Our target is a bacterial IS200-like transposase protein.

Target sequence: MVRPLRIEFSGGLYHITSRGNRKEAIYLSDEDRENFLSVLGDTCLKYRWLCHSYCLMTNHYHLLIETPLGNLSKGMRYLNGVYTQKFNTSHKRIGHVLQGRYKSILVEKDSYLLELSRYIVLNPVRARMVEKADEWHWSSYLATSGRVPVPSWLTVDWLLSSFGSN

Starting minibinder sequence: MSERLEREVAEVRREVLAFLEEHGIPSEAIENAIDNPAEAASDPNILPLMLLIELRYAAEDDNDEYVERLIAELQSLIRSQ

A model of the two together, with the target as the first chain:
Amino acid sequence: MVRPLRIEFSGGLYHITSRGNRKEAIYLSDEDRENFLSVLGDTCLKYRWLCHSYCLMTNHYHLLIETPLGNLSKGMRYLNGVYTQKFNTSHKRIGHVLQGRYKSILVEKDSYLLELSRYIVLNPVRARMVEKADEWHWSSYLATSGRVPVPSWLTVDWLLSSFGSN
Amino acid sequence: MSERLEREVAEVRREVLAFLEEHGIPSEAIENAIDNPAEAASDPNILPLMLLIELRYAAEDDNDEYVERLIAELQSLIRSQ
């Protein structure tokens, strides 16, 4: 039986996760996380993605991505592929860094954008990696809370408007 | 993971799946979103589903402290409805 196709359409909003092998980090250093974010930014520009939120854990990541051009799979191949190449080159390794295909959940934008954006950046606090969200430099929390400049590829309009009303 | 904690993971997973079915989301769609690359259609209660994915990762890594926190958060989330 042929594997079901993913739902990809113009304007789809997705919660995306991908992880490494059991108990294996996909970021061994701050430089690895910097490289991942650089590739994520390139992916957003190349495929016109709207990245609403991100959080880089130790062995997995969370993204909230909107695809105006309906190109989720293409952009994900670029993101994970280019990062894998950089990781392997930096650490003199070969093979897969991320286990299997990424997981994605289609999200109703009008209902969940704000709430999911908040939950994604709270993962490091939930995991007791830090005590407060602003202590984790590898999520979009600092940019969306106004503590650092917003990267050109990060979309904050919906989040900032809703956060301010709270 | 201890046998007690494995039972708690299984119990909270069943409880969350029942909660999502009660809110109109079939278990098959939820399990596909968790276990397979095919995604489910959007639903109104995506937060418990997102936390189940995180719980699965924590359990696969034998991160018992995180598993316990995720179980408590999931229980609080679905019982506050």

Every structure and binding outcome you will meet here was predicted by computation, and none was measured.

We began with the binder mutations Asp62Glu/Tyr66Gly. Asp62, in a loop, formed salt bridges with the target's Arg22 and Lys23, while Tyr66, in helix 5, lay against target Arg126 and Ala127. The pair was predicted to be harmful, so the starting design remained the reference, our best so far. No reliable pose emerged, leaving us unable to blame either mutation.

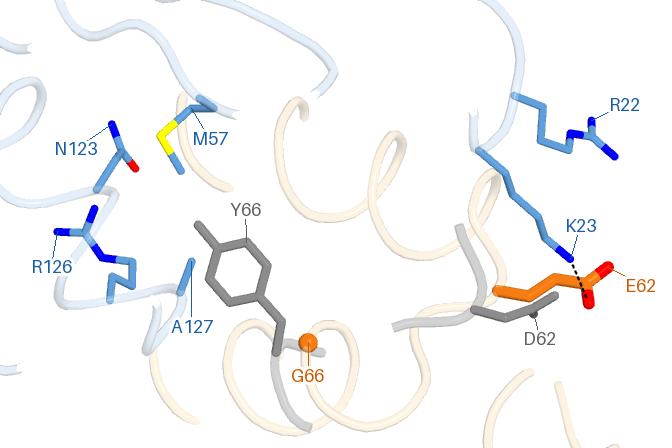
Asp62Glu/Tyr66Gly near target Arg22, Lys23, Arg126 and Ala127, with old side chains gray, new ones orange and target residues blue. These views use one predicted model apiece and draw its polar contacts as dashes; the text goes by what most predictions agree on, which may be fewer bonds.

Next came Glu73Trp in helix 5, where the glutamate leaned on target Arg126 and formed a salt bridge with it. Predicted affinity decreased. The binder could not be placed with confidence, but a bulky, neutral ring was plausibly a poor substitute for an acid beside that arginine.

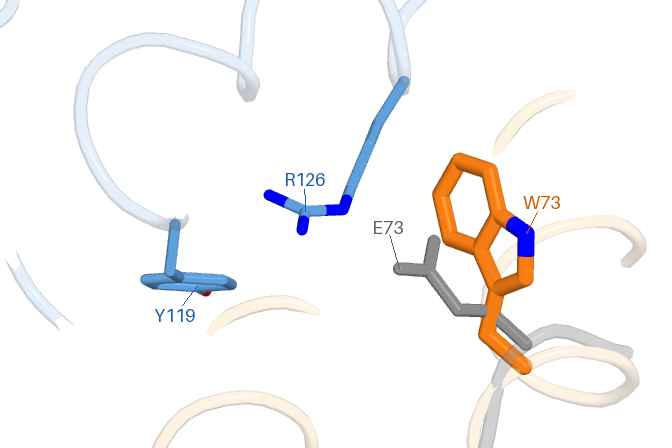
Glu73Trp beside target Tyr119 and Arg126.

Asp62Gln returned to the loop aspartate that paired with target Arg22 and Lys23. It was predicted to be harmless, and the reference stayed. Gln62 found no lasting partner, and the binder's Tyr57 and Glu60 lost backbone hydrogen bonds, though Glu60 now rested on target Lys23. Apparently the charge at position 62 was dispensable.

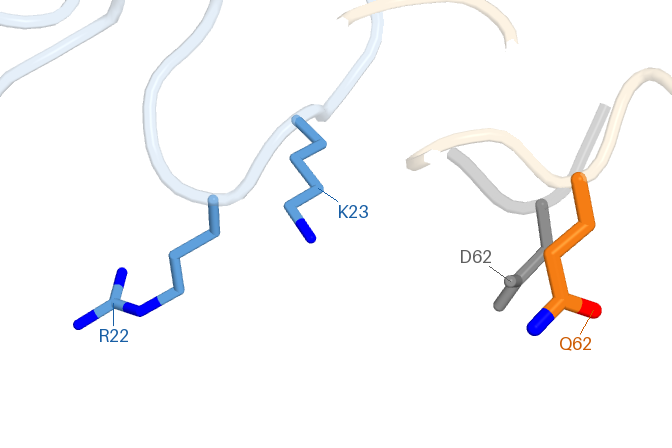
Asp62Gln with target Arg22 and Lys23.

Pro44Trp replaced a helix 4 proline that sat against target Tyr112 and made a backbone hydrogen bond to it. This design was a better predicted binder and became the reference. The tryptophan only grazed Tyr112, while its binder neighbour Asn45 moved against that ring. The gain may therefore have come from a backbone freed of proline more than from the large side chain.

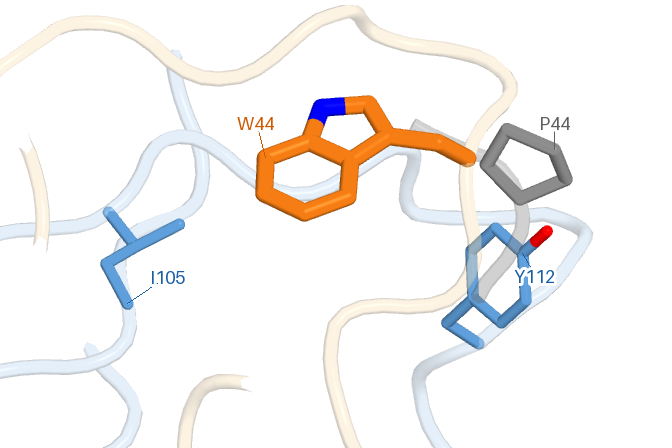
Pro44Trp near target Ile105 and Tyr112.

Asp62Ala cut the acidic partner of target Arg22 and Lys23 down to a methyl group. Predicted affinity decreased sharply, and no dependable pose was found. Since glutamine had been tolerated, albeit in an earlier reference, this position may need a suitable polar group more than a charge.

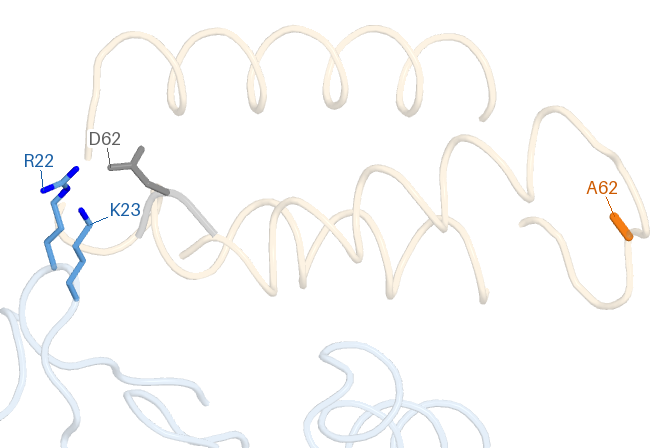
Asp62Ala laid onto the earlier design's pose, with target Arg22 and Lys23.

Glu39Ile/Arg56Glu changed residues in helices 3 and 4, neither of which held a consistent target contact. The combination was predicted to be helpful, and we carried both forward. Ile39 brushed target Ile105 and Leu106, and Glu56 formed a salt bridge with target Lys103. Arg56 had sat near that lysine in the starting design, so the charge reversal is an appealing explanation, although it was never tested alone.

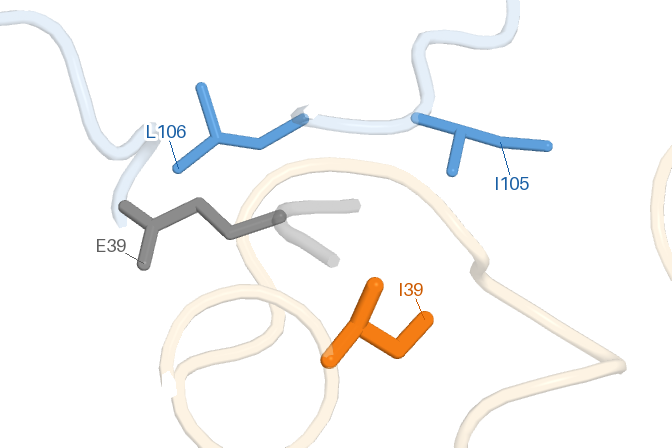
Glu39Ile near target Ile105 and Leu106, with the old binder laid onto the new pose.

Then came Glu6Arg/Ile34Glu/Asp43Leu. Glu6, in helix 1, had no regular target partner; the loop residue Ile34 touched target Arg6, Tyr102 and Ser104; and Asp43, in helix 4, formed a salt bridge with target Lys109. Predicted affinity increased, making this the reference. The new arginine stayed unengaged, while Glu34 lay against target Arg101 and made a backbone hydrogen bond to target Arg6. Leu43 settled against target Tyr112, Glu115 and Leu116. Covering that largely nonpolar patch may have outweighed the lost salt bridge, but the three mutations share the credit.

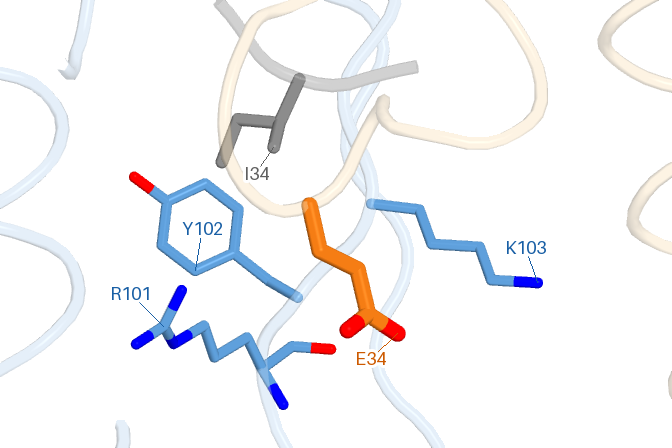
Ile34Glu near target Arg101, Tyr102 and Lys103, with the old binder laid onto the new pose.

Asp61Ser altered a helix 4 residue that formed a salt bridge with target Arg19 and hydrogen bonds with target Asn59 and the Lys23 backbone. The result was a poorer predicted binder. Serine kept only a faint contact with Asn59, and neighbouring binder residues lost contacts too. It probably lacked both the reach and the charge to hold this polar network together.

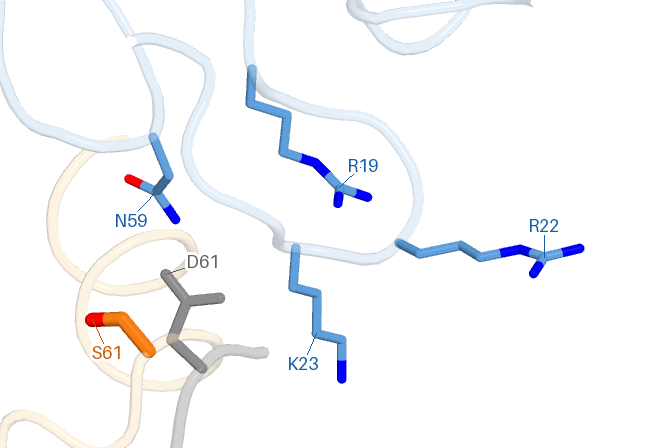
Asp61Ser among target Arg19, Arg22, Lys23 and Asn59.

Now consider Glu34Lys/Tyr57Pro/Arg69Leu. Glu34 contacted target Arg6 and Arg101. Tyr57, in helix 4, hydrogen-bonded to target Thr17 and lay against Arg19 and His60, while Arg69, in helix 5, reached target Arg128 and the Arg126 backbone. The set was predicted to be severely damaging. In a shifted pose, Lys34 met target Arg101 and Tyr102, Leu69 met Arg126, and Pro57 retained Arg19 and His60 but lost Thr17. A proline disturbing the main interface helix is a reasonable suspect, though the other mutations may have contributed.

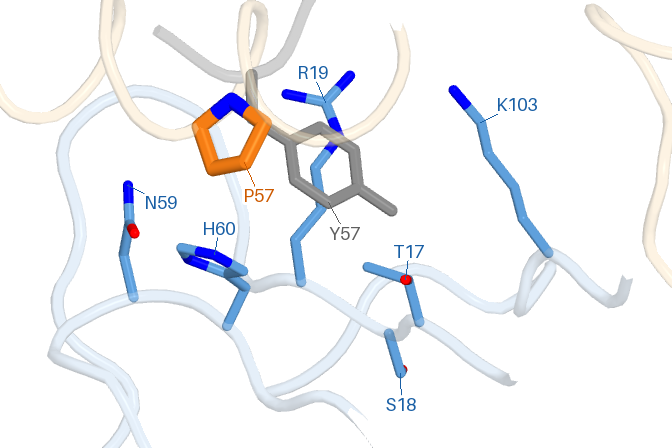
Tyr57Pro with target Thr17, Arg19, Asn59 and His60.

Tyr66Gly, this time alone, removed the ring that covered target Arg126 and Ala127. It was predicted to be tolerated, without displacing the reference. Glycine made no persistent contact, but the binder's Ile39 and Ala41 gained backbone hydrogen bonds to the target, perhaps compensating. This casts suspicion on Asp62Glu in our first design, although the reference had since changed.

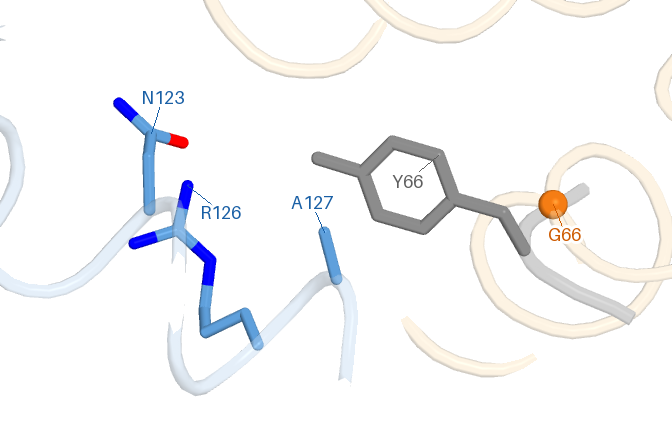
Tyr66Gly beside target Asn123, Arg126 and Ala127.

Ala38Tyr enlarged a helix 3 residue whose backbone hydrogen-bonded to those of target Ser104 and Leu106. Predicted affinity was essentially unchanged, and we kept the reference. Tyr38 lost those bonds and merely skimmed Leu106; the contacts do not explain why that cost so little.

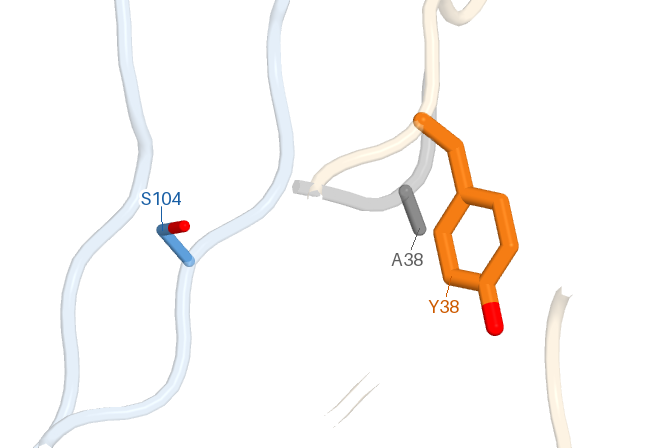
Ala38Tyr next to target Ser104.

Tyr57Arg/Asp61Glu/Asp62Glu changed the tyrosine lying on target Thr17, Arg19 and His60, along with the aspartates facing target Arg19, Arg22, Lys23 and Asn59. This was a far poorer predicted binder, with no trustworthy pose. An arginine could have been repelled by this basic patch, and longer acids could have fitted badly, but we cannot separate those effects.

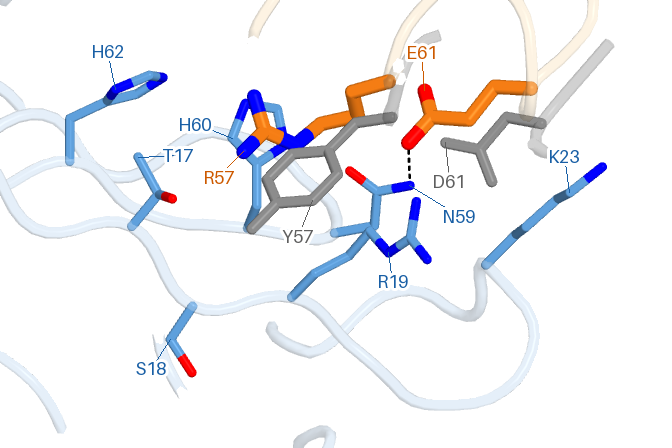
Tyr57Arg/Asp61Glu among target Thr17, Arg19, Lys23, Asn59 and His60.

In Glu34Gly/Leu43Met/Met50Ala, the outgoing Glu34 touched target Arg6 and Arg101, Leu43 covered target Tyr112, Glu115 and Leu116, and Met50, in helix 4, met target His15. Together the mutations were predicted to be harmful. Gly34 disengaged, Met43 kept only Tyr112, and Ala50 contacted target Tyr119 in place of His15. Thinner hydrophobic packing or a looser loop could account for the loss.

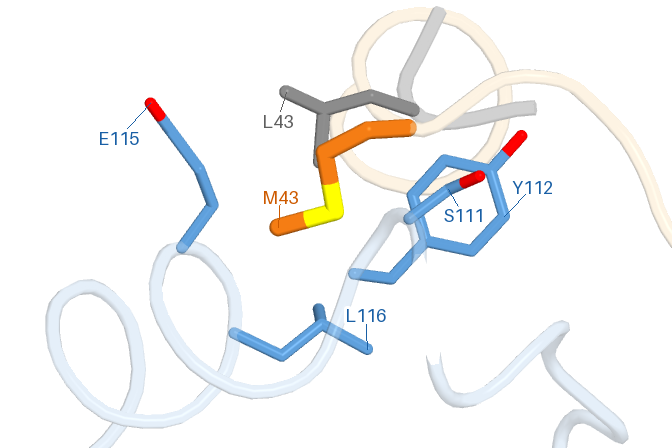
Leu43Met near target Tyr112, Glu115 and Leu116.

Leu70Tyr replaced a helix 5 leucine resting on target Arg126. Predicted affinity decreased. The tyrosine scarcely reached target Ala127, and the binder's Leu51 also lost touch with Arg126. The larger ring may have been unable to fit where leucine did, unsettling the packing nearby.

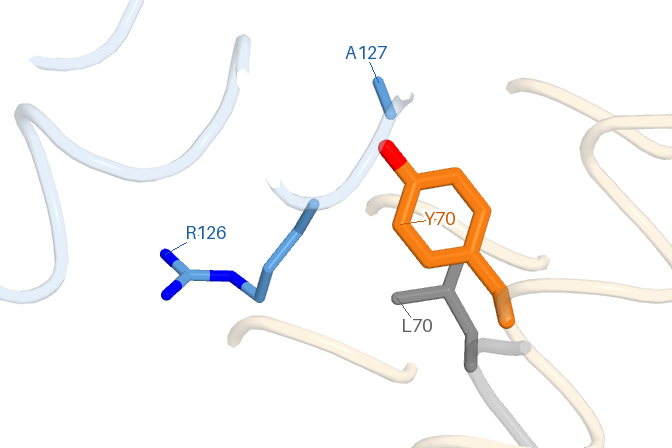
Leu70Tyr with target Arg126 and Ala127.

Ala41Asp put an acid in helix 3, where alanine made a backbone hydrogen bond to target Tyr112. It was predicted to be advantageous and entered the reference. Asp41 kept that bond, while the binder's Asp35 gained contact with target Ile7, and its Ala40 with target Leu106. Contacts with target Arg101 were lost. Local resettling, or attraction to nearby target Lys109, might explain the gain, though Asp41 formed no salt bridge.

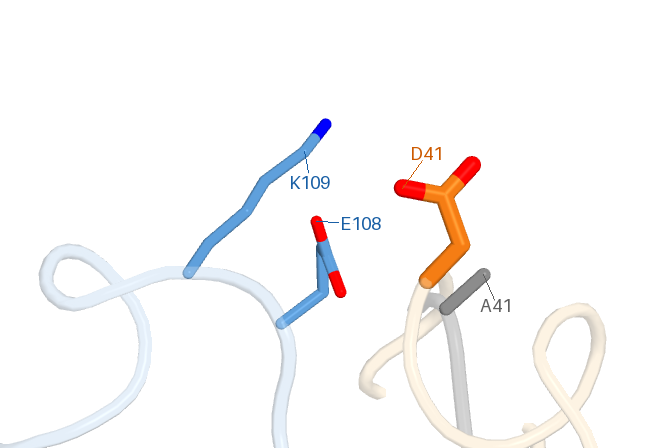
Ala41Asp near target Glu108 and Lys109.

Leu43Phe swapped an aromatic ring for the leucine on target Tyr112, Glu115 and Leu116. The mutation was predicted to be damaging. Phenylalanine kept those partners and added target Tyr119, but the binder's Asp35 and Ala40 lost their newly acquired contacts. Extra bulk here seems to have compromised the fit elsewhere.

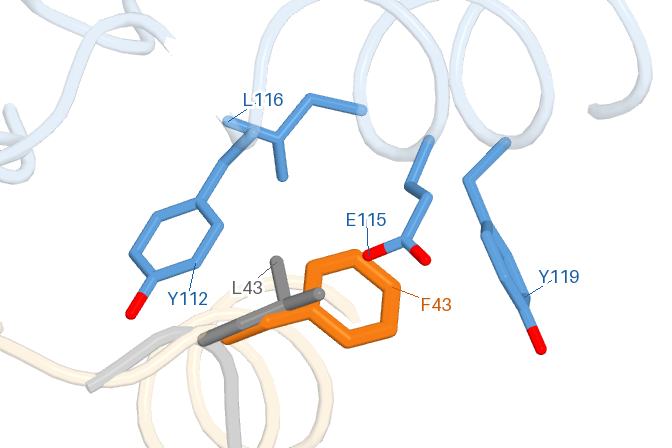
Leu43Phe against target Tyr112, Glu115, Leu116 and Tyr119.

Glu54Gln/Asp61Ile neutralized two helix 4 acids. Glu54 hydrogen-bonded to target His60 and His62, and Asp61 engaged target Arg19, Lys23 and Asn59. Predicted affinity decreased steeply, and the pose became uncertain. Isoleucine cannot reproduce aspartate's polar bonds, which fits the serine result, but the contribution of Glu54Gln remained unknown.

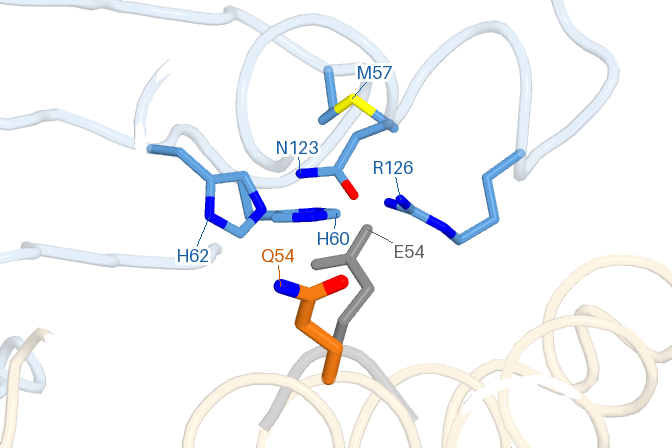
Glu54Gln laid onto the earlier design's pose, near target His60 and His62.

Ser42Met lengthened a loop residue that lightly touched target Tyr112. It was predicted to be very harmful. Methionine found no stable partner, and the contacts offer little explanation for so large a loss. Perhaps this turn into helix 4 needed a small or polar residue to keep its shape.

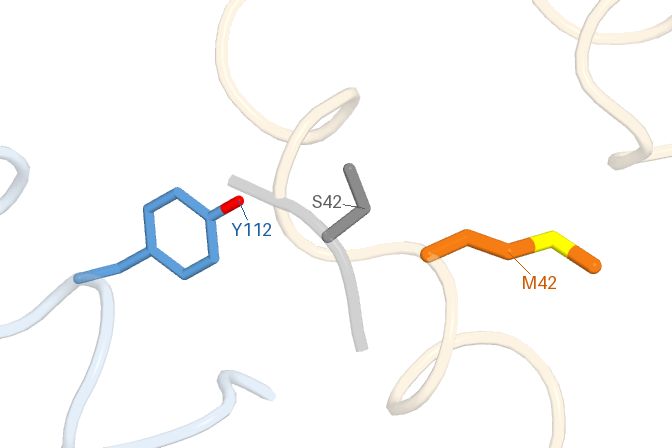
Ser42Met beside target Tyr112.

The best design overall thus carried Glu6Arg/Ile34Glu/Glu39Ile/Ala41Asp/Asp43Leu/Pro44Trp/Arg56Glu. It was a far better predicted binder than the start, with a confidently modelled interface.

Its sequence: MSERLRREVAEVRREVLAFLEEHGIPSEAIENAEDNPAIADSLWNILPLMLLIELEYAAEDDNDEYVERLIAELQSLIRSQ

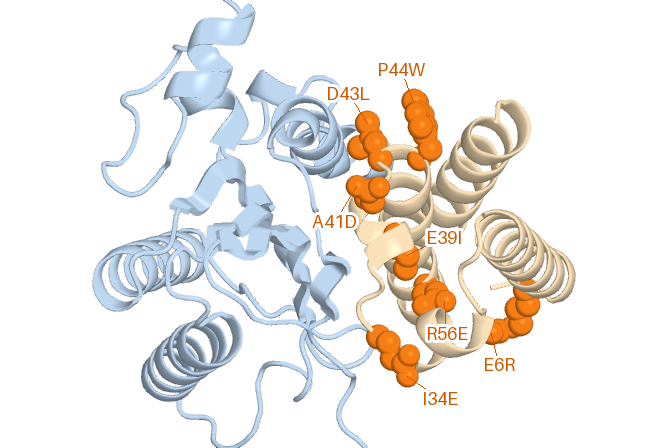
The whole final complex, with the target pale blue, the binder pale orange and side chains that differ from the start as orange spheres.

So what does this target want? The predictions favored a binder whose helix 4 presented a nonpolar face, made of Leu43, Ile46, Leu47, Leu49, Met50, Leu51 and Ile53, to the target's His15, Ile105, Tyr112, Leu116 and Tyr119. At binder position 43, leucine did better than phenylalanine, even though the ring touched more of the target.

Around that face, they favored acids opposite basic residues. Binder Asp61 faced target Arg19 and Lys23, binder Glu73 paired with target Arg126, and binder Glu56, introduced with another mutation, paired with target Lys103. The binder's Glu54 and Tyr57 supplied hydrogen bonds to target His60, His62 and Thr17, although both were mutated only in combinations. Elsewhere on the binder, the predictions preferred aspartate to alanine at 41 and tryptophan to proline at 44, accepted aspartate or glutamine at 62, and left some freedom at 38 and 66.

They argued against removing the binder's acids at 61 and 73, and against alanine at 62, methionine at 42, or aromatic rings in place of the leucines at 43 and 70.